The target is an acyl carrier protein from Cellulomonas.

Target sequence: MTAQDVTRHGPGTGPEEIRAVVLRYLARYVDDVAVLDRERLISDGWLDSLAAIGLVAHLERSFGLEVGDEDLELTNFDSLDAVTALVVRKLAG

Starting nanobody, numbered sequentially along the chain: QVQLQESGGGLVQPGGSLRLSCAASGDFFSIDLVGWYRQAPGHQRELVAVKASTSATLYTESVKGRFTISRDNARKMVYLQMNSLKPEDTAVYYCNAAEDGFFFSSEEDFAYWGQGTQVTVSS

Folding the sequences together gives this model.
């Protein structure tokens, strides 16, 4: 189930709530939060590999999920939307 | 409130193997990231490996495929298995750890560090 399918009455971990948690964490790495919407986080140099693994640790604790090495692909971490979608998928099982 | 103590360093021939151990005391439960850094003489300390609480890991490029970080939460241990060792792996190796809630941009963001253990790979 995607963020677009569960709007008004979704669970407490709906896509908007997930995005907000991810945004709050990622805001620490940028001077302007608008960067999170328009630039590639890793490809454009905003997050290095250490920051990315720190983000993974934060996601695992915040959402009770498991991010394995198979999930550590650039396409999952190179934007706020991509990270949000990864979390949605991991929580859906 | 975590103390870290490394062991397992020593002298080894090129191509050899060592397993470094890092014993934690105190509140290891609060630790989200564990890692190993190394420092060769005349060089800055550099990342070797970092591991999140589950299977996600990060290795510096020069050790990928040769080194494996692992964590045993029940025993409060962190390990670094080092295979196919090369003279350029000669360094003091430090175990480190960090709690959740902080951003990570450099080694300065790891709150807890061991004293280091020497690894020497002779030619």
């Amino acid at each position: 189930m995607t963020a677009q399918d569960v709007t008004r009455h979704g669970p407490g971990t709906g896509p908007e709530e997930i995005r907000a948690v991810v945004l709050r964490y990622l805001a620490r790495y940028v001077d302007d939060v608008a960067v999170l919407d328009r630039e590639r986080l890793i490809s454009d140099g905003w997050l290095d590999s250490l920051a990315a693994i720190g983000l993974v640790a934060h996601l695992e604790r915040s959402f009770g999920l498991e991010v394995g090495d198979e999930d550590l692909e650039l396409t999952n971490f190179d934007s706020l939307d991509a990270v949000t979608a990864l979390v949605v998928r991991k929580l859906a099982g | 409130q975590v103390q870290l103590q490394e062991s397992g360093g020593g002298l080894v021939q090129p191509g050899g193997s060592l397993r470094l151990s890092c014993a934690a005391s105190g509140d290891f439960f609060s630790i989200d990231l564990v890692g190993w850094y190394r420092q060769a003489p005349g060089h800055q300390r550099e990342l070797v490996a970092v591991k999140a609480s589950t299977s996600a890991t990060l290795y510096t490029e020069s050790v990928k495929g040769r080194f494996t970080i692992s964590r045993d939460n029940a025993r409060k241990m962190v390990y670094l298995q080092m295979n196919s060792l090369k003279p350029e792996d000669t360094a003091v190796y430090y175990c480190n750890a960090a709690e959740d809630g902080f951003f990570f941009s450099s080694e300065e963001d790891f709150a807890y560090w061991g004293q280091g253990t020497q690894v020497t790979v002779s030619s």

The structures and binding effects described here may be plausible, but they are all computed, not measured.

## Round 1: T54N

Q: What does T54N, in the binder's CDR2 loop, do to the starting design?

A: It ranks higher and becomes the best design so far. The binder's Thr54 lies against the target's Glu60 and Glu66 and hydrogen-bonds to Glu60. Asn54 stays against both glutamates but bonds instead to the backbone of Leu65, in a target loop. The longer, unbranched side chain may simply fit this spot better.

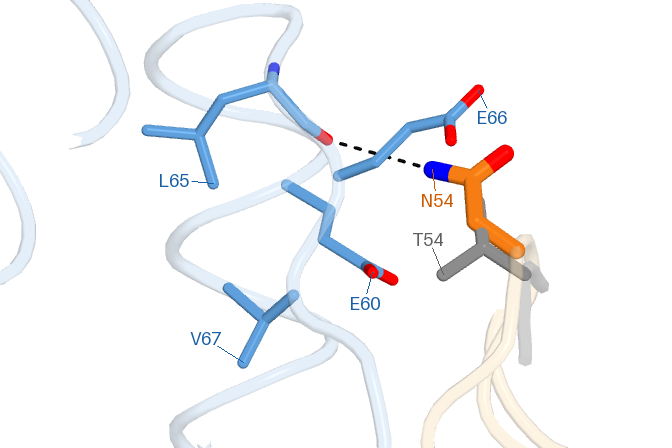
T54N beside the target's Glu60, Leu65, Glu66 and Val67, with the old side chain in gray, the new one in orange and target residues in blue. Each close-up shows one of several predicted models, with close polar atoms joined by dashes; some don't hold up in repeat predictions, and the text doesn't count them.

## Round 2: L58I

Q: Does it matter if CDR2 swaps leucine for its isomer, with L58I?

A: Predicted binding is weaker, so Leu58 stays. The binder's leucine covers Ser49, Leu50 and Ile53, a largely hydrophobic patch on a target helix. Isoleucine branches closer to the backbone and here misses Leu50, which probably accounts for the drop.

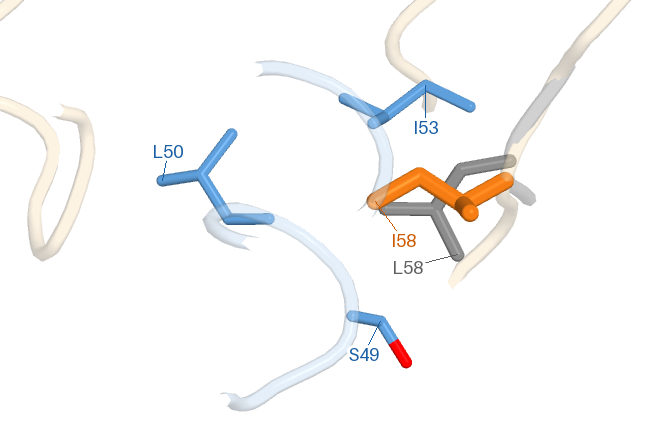
L58I with the target's Ser49, Leu50 and Ile53.

## Round 3: N54Y+L58I+F103L

Q: How does N54Y+L58I+F103L, spanning CDR2 and CDR3, compare?

A: The calculation favors it, and the whole set is carried forward. The binder's Tyr54 rests on the target's Glu60 and Glu66, without the bond to Leu65. Ile58 now covers the same patch as leucine, Leu50 included. Where Phe103 met the target's Gly54 and made a backbone hydrogen bond to Tyr29, Leu103 leans on Arg28. The binder's Ser53 also loses its hydrogen bond to Glu60.

The design advances despite shedding hydrogen bonds, which hints that fit matters more, but no single substitution can take the credit.

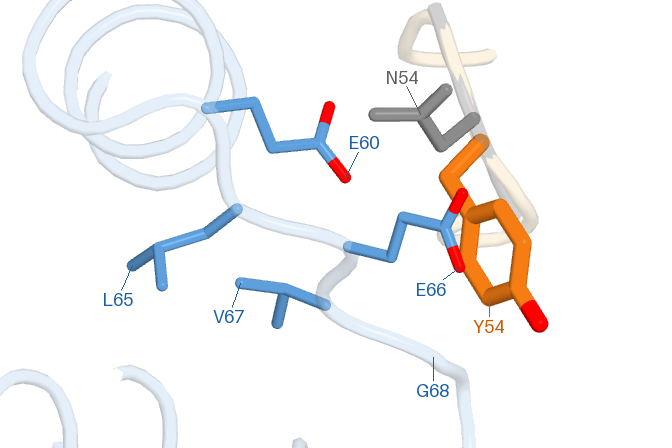
N54Y with the target's Glu60 and Leu65 through Gly68.

## Round 4: A56L+T57P

Q: What happens when neighboring CDR2 residues change together, in A56L+T57P?

A: The pair ranks far lower and is dropped. The binder's Ala56 had nestled against the target's Leu72, and Thr57 had made a backbone hydrogen bond to Asp69. The variant cannot be placed on the target with confidence. Leucine may be too bulky, while proline restricts the loop and has no backbone NH to donate. Either could be responsible.

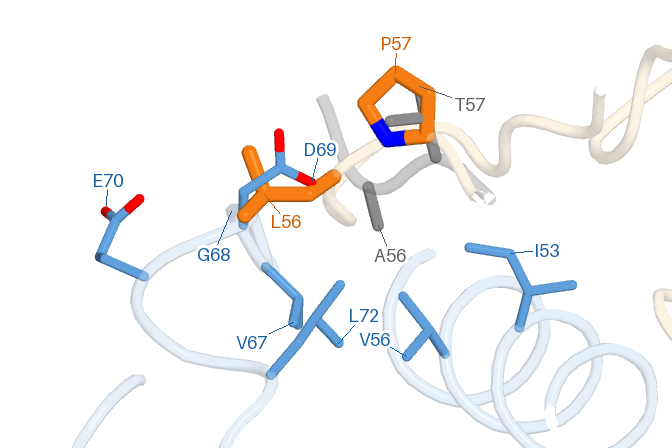
A56L+T57P laid onto the earlier design's pose, near target residues including Ile53, Val56, Asp69 and Leu72.

## Round 5: S106V

Q: What about a more hydrophobic residue in CDR3, with S106V?

A: This is predicted to be harmful, and serine stays. The binder's Ser106 only grazes the target's Leu50, and valine finds no consistent partner. Elsewhere, the binder's Asp32 loses contact with the target's Ala57, and Asp100 no longer lies against Arg61. The cost may therefore be indirect, through a shift in the loops.

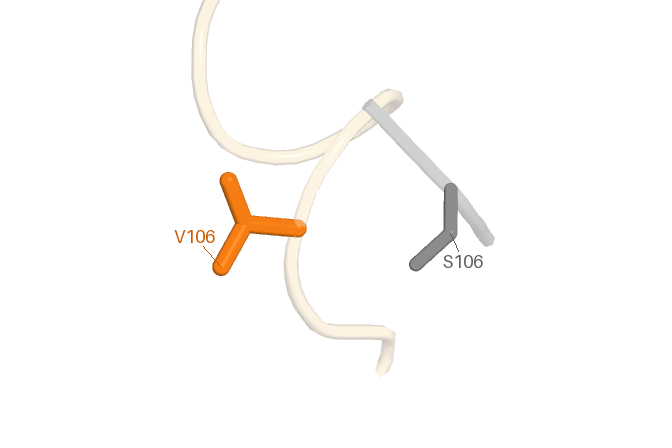
S106V, with the old binder laid onto the new pose and no target residue close enough to draw.

## Round 6: A56Y

Q: How does an aromatic ring fare in CDR2, with A56Y?

A: The calculation strongly disfavors it, so alanine is kept. The methyl group of the binder's Ala56 sits against the target's Leu72, and with tyrosine there is no longer a reliable pose. Together with round 4, this suggests a hydrophobic niche with room for only a small side chain.

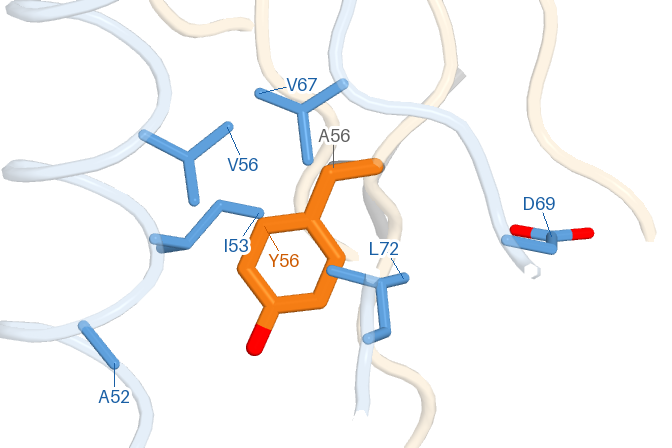
A56Y among target residues including Ile53, Val56, Val67 and Leu72.

## Round 7: Y54G+I58G

Q: What if Y54G+I58G strips side chains from CDR2?

A: Predicted binding is much weaker, and the variant is set aside. Without its ring, binder position 54 hardly reaches the target's Glu60 and Glu66. Position 58 loses Ser49 and only brushes Leu50 and Ile53.

The rest of the binder adjusts: Leu33 meets the target's Gly54 and Ser53 regains its bond to Glu60, while Phe29, Asp32 and Asp100 lose contacts with the target's Arg61, Ala57 and His58, respectively. Lost packing and a floppier loop are both plausible causes.

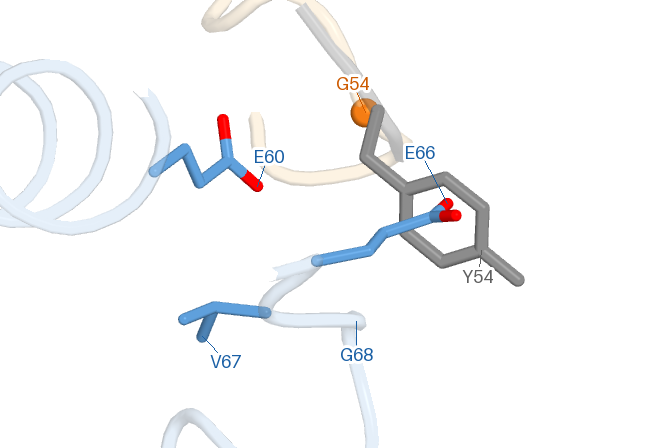
Y54G with the target's Glu60, Glu66, Val67 and Gly68.

## Round 8: I58Q

Q: How does the polar substitution I58Q compare with the best design so far?

A: It ranks lower, leaving Ile58 in place. Glutamine still touches the target's Ser49 and Ile53 but loses Leu50, as isoleucine did in round 2. A new contact between the binder's Asp100 and the target's His58 does not make up the difference. An amide is probably a poor cover for this greasy patch.

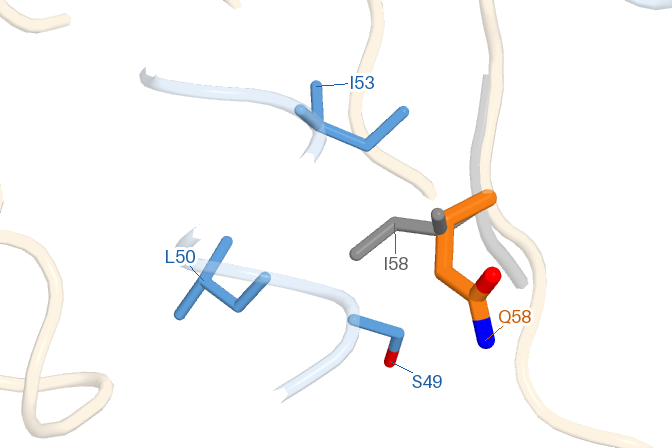
I58Q with the target's Ser49, Leu50 and Ile53.

## Round 9: I31L+L33T

Q: What does I31L+L33T do in CDR1?

A: It is predicted to be very harmful and goes no further. Beforehand, the binder's Ile31 only skims the target's Arg61, while Leu33 presses against Ile53 and Ala57. Afterward, the modelled pose is too uncertain to read. Trading Leu33 for a shorter, more polar residue is the likelier culprit, though the pair is not separated.

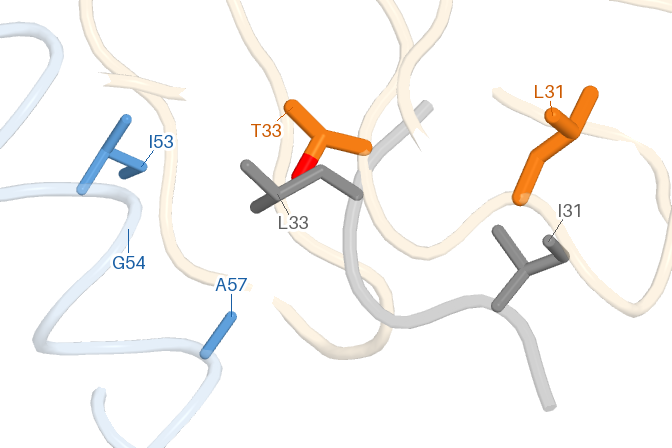
I31L+L33T near the target's Ile53, Gly54 and Ala57.

## Round 10: S55R

Q: What comes of adding a positive charge to CDR2 with S55R?

A: Predicted binding is stronger, making this the best design so far. The binder's Ser55 makes only glancing contact with the target's Val67, Gly68 and Asp69. Arginine lies along Gly68 and forms a salt bridge with Asp69. Its length and charge appear well suited to this acidic stretch.

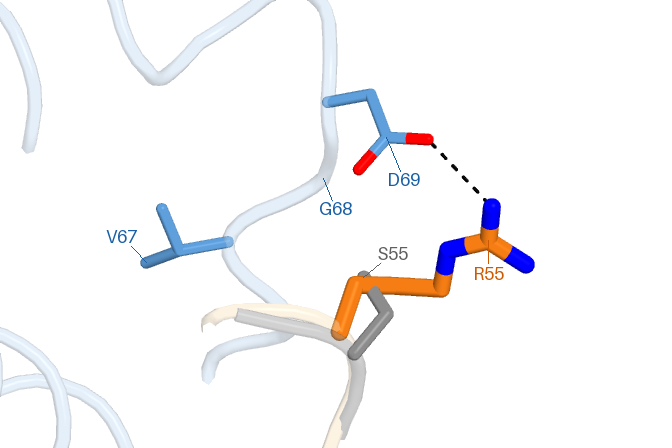
S55R with the target's Val67, Gly68 and Asp69.

## Round 11: S53R+R55S

Q: And if the arginine moves along the loop, with S53R+R55S?

A: This ranks higher still and is carried forward. The restored Ser55 gives up the salt bridge but sits against the target's Gly68 and Asp69. Binder position 53, which as serine hardly reached Glu60, now puts a positive charge near the target's positive Arg61. The binder's Tyr54 shifts from Val67 toward Glu60, and its Val50 and Ala52 lose contact with the target's Leu50 and Ala57.

These contacts do not explain the gain, since like charges should repel. Yet the design differs from that of round 3 only by S53R, so that substitution is itself predicted to be helpful.

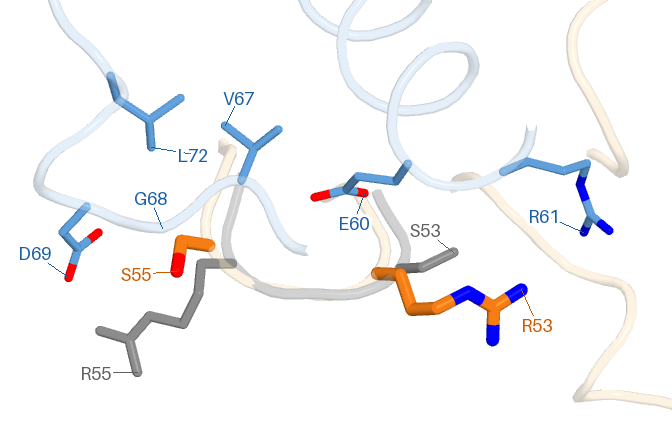
S53R+R55S among target residues including Glu60, Arg61, Gly68 and Asp69.

## Round 12: L33G+K51T+S55H

Q: How does L33G+K51T+S55H, across CDR1 and CDR2, turn out?

A: The combination is heavily disfavored by the calculation and is discarded. The binder's Leu33 had covered the target's Ile53 and Ala57, Lys51 had grazed Ile53, and Ser55 had rested on Gly68 and Asp69. No dependable pose emerges for the variant. As in round 9, the loss of Leu33 is a suspect, but the other substitutions could contribute.

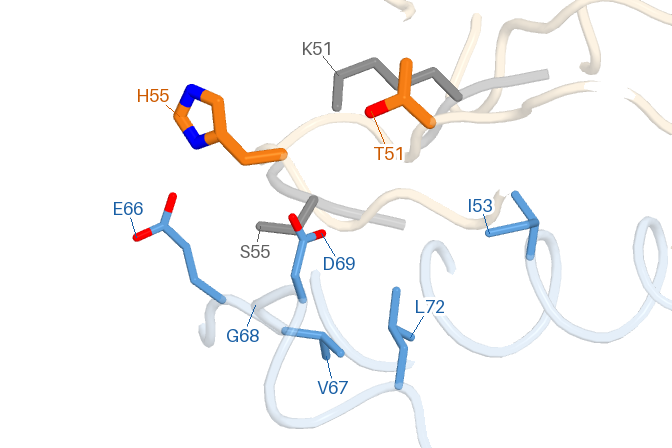
K51T and S55H near target residues including Ile53, Gly68 and Asp69.

## Round 13: D100Y

Q: What is the effect of replacing a CDR3 charge with a ring, in D100Y?

A: The ranking is essentially unchanged, and Asp100 stays. The binder's aspartate forms a salt bridge with the target's Arg61. Tyrosine gives that up, but lies against Arg61 and His58 and hydrogen-bonds to the histidine. Meanwhile, the binder's Leu103 slips off Arg28. Gains and losses seem to cancel, so this salt bridge looks replaceable.

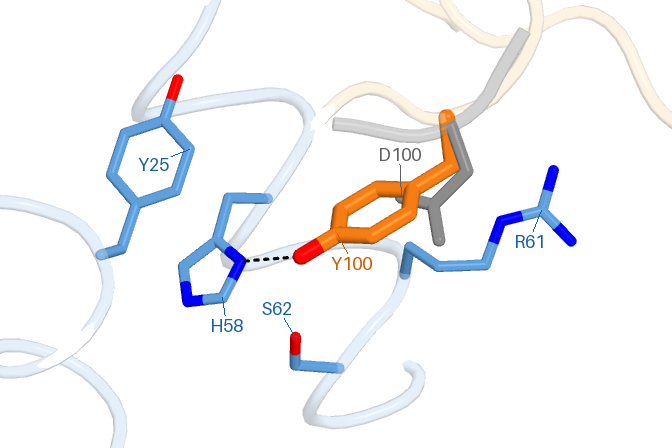
D100Y with the target's Tyr25, His58, Arg61 and Ser62.

## Round 14: D109Y

Q: What does the same swap do later in CDR3, as D109Y?

A: It is predicted to be harmless but brings no gain, so it is not adopted. Neither side chain keeps a steady hold on the target, which probably explains the indifference. The binder's Leu103 and Phe104 lose their packing against the target's Tyr29 and Gly54, at no evident cost.

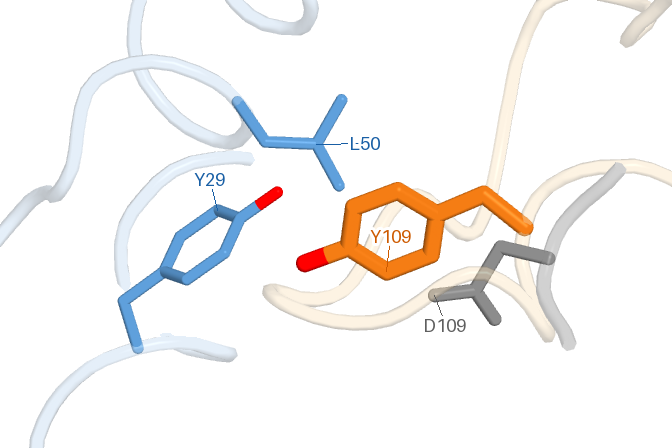
D109Y with the target's Tyr29 and Leu50.

## Round 15: I58G

Q: What does I58G do on its own?

A: Predicted binding weakens, and isoleucine is retained. Glycine leaves the target's Ser49 and scarcely reaches Leu50 and Ile53. The binder's Ala52 moves from the target's Ile53 to Ala57. In CDR3, Glu99 and Phe102 pick up contacts with the target's Arg61 and Tyr25, while Leu103 and Phe104 lose theirs with Tyr29.

Uncovering the hydrophobic patch is the likely cost. The drop is smaller than in round 7, suggesting that Y54G added to that one, although the backgrounds differ.

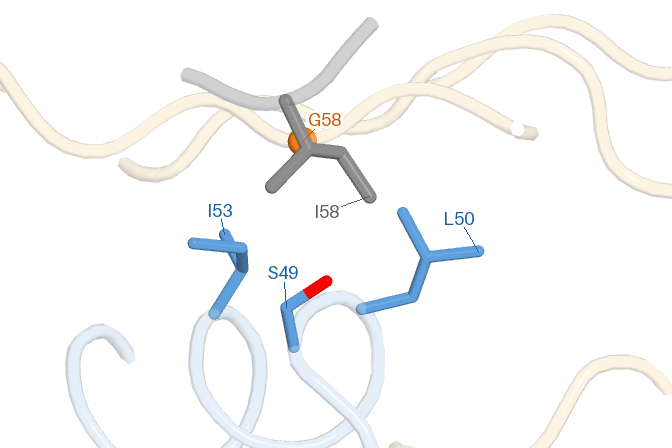
I58G with the target's Ser49, Leu50 and Ile53.

## Round 16: L33Y+S55K+F104L

Q: What follows from changing every CDR at once, with L33Y+S55K+F104L?

A: The variant ranks far below the best design so far and is left behind. It alters the binder's Leu33, on the target's Ile53 and Ala57, and Ser55, on Gly68 and Asp69. It also replaces Phe104, which lies against the target's Leu50 and Gly54 and makes a backbone hydrogen bond to Tyr29.

The resulting pose is not trustworthy. Since arginine was favored at 55, crowding at 33 or losing the ring at 104 seems a likelier cause than the lysine.

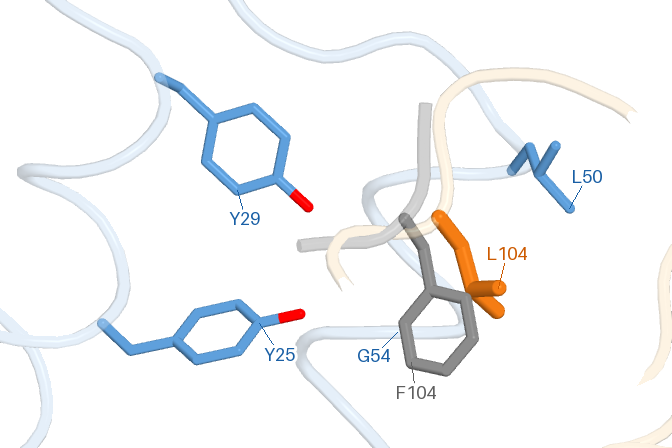
F104L with the target's Tyr25, Tyr29, Leu50 and Gly54.

## Round 17: Y54T

Q: What happens when Y54T restores the starting residue?

A: Predicted binding is much weaker, so Tyr54 stays. Threonine still touches the target's Glu60 and Glu66 and even recovers the hydrogen bond to Glu60. However, the binder's Ala52 loses the target's Ile53, and Ser55 comes away from Gly68 and Asp69. Tyrosine may help seat the whole CDR2 loop, which would outweigh a hydrogen bond. As in round 1, the longer side chain ranks above threonine.

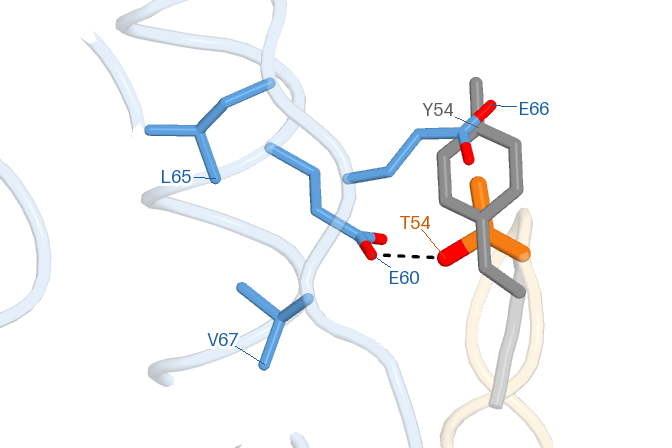
Y54T with the target's Glu60, Leu65, Glu66 and Val67.

## Round 18: L103P

Q: How does CDR3 respond to a proline, with L103P?

A: The calculation rates it about the same, and leucine is kept. The binder's Leu103 touches the target's Arg28 and Tyr29, whereas proline keeps only Arg28. The binder's Glu99 and Gly101 gain backbone hydrogen bonds to Arg61 and Tyr25, and Phe110 leaves the target's Leu50. The loop seems able to trade one set of contacts for another.

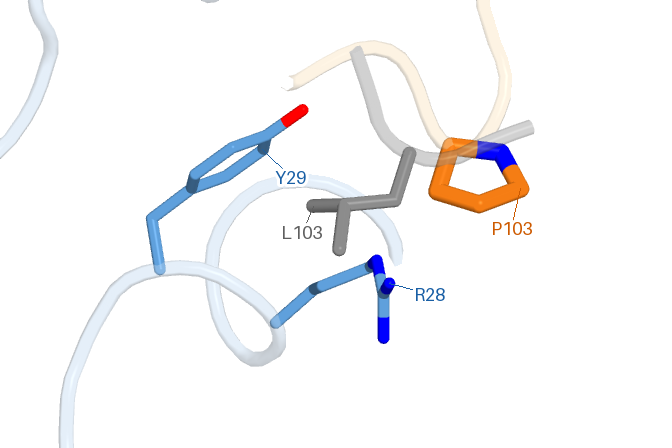
L103P with the target's Arg28 and Tyr29.

## What this target wants

The best design overall comes from round 11 and carries S53R+T54Y+L58I+F103L. It ranks far higher than the start, and its interface is predicted with confidence.

Final sequence: QVQLQESGGGLVQPGGSLRLSCAASGDFFSIDLVGWYRQAPGHQRELVAVKARYSATIYTESVKGRFTISRDNARKMVYLQMNSLKPEDTAVYYCNAAEDGFLFSSEEDFAYWGQGTQVTVSS

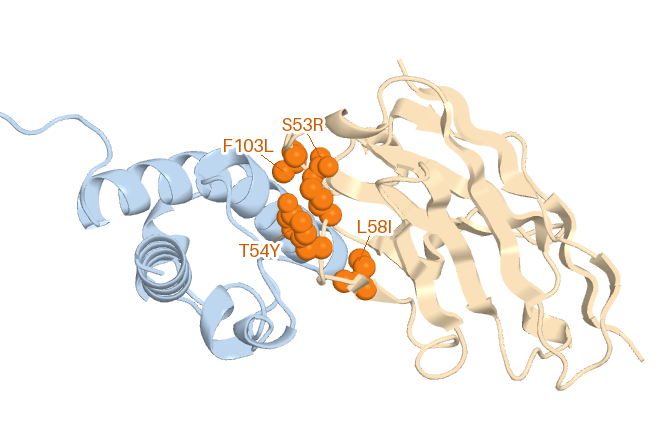
The final complex, with the target in pale blue, the binder in pale orange and the side chains that differ from the start as orange spheres.

The predictions favor hydrophobic cover for the target's helical face around Leu50, Ile53 and Ala57. The binder supplies it through Leu33, Val50, Ala52, Ile58, Phe104 and Phe110. Position 58 does best with an aliphatic side chain that reaches Leu50. Leu33 also looks worth keeping, though it was only ever changed alongside other residues.

Near the target's acidic stretch, the calculation favors tyrosine at binder position 54, against Glu60 and Glu66, and a small alanine at 56, beside Leu72. Arginine is predicted to help at 55, where it pairs with Asp69, and more so at 53, for reasons the contacts leave open. The binder's Asp32 and Asp100 pair with the target's Arg61, although tyrosine serves about as well at 100. Positions 103 and 109 also tolerate the changes tried.

The predictions argue against bulk at binder position 56, glycine or glutamine at 58, threonine at 54 and valine at 106. They also caution against choosing a side chain for a hydrogen bond alone, when it may loosen the fit of the loop around it.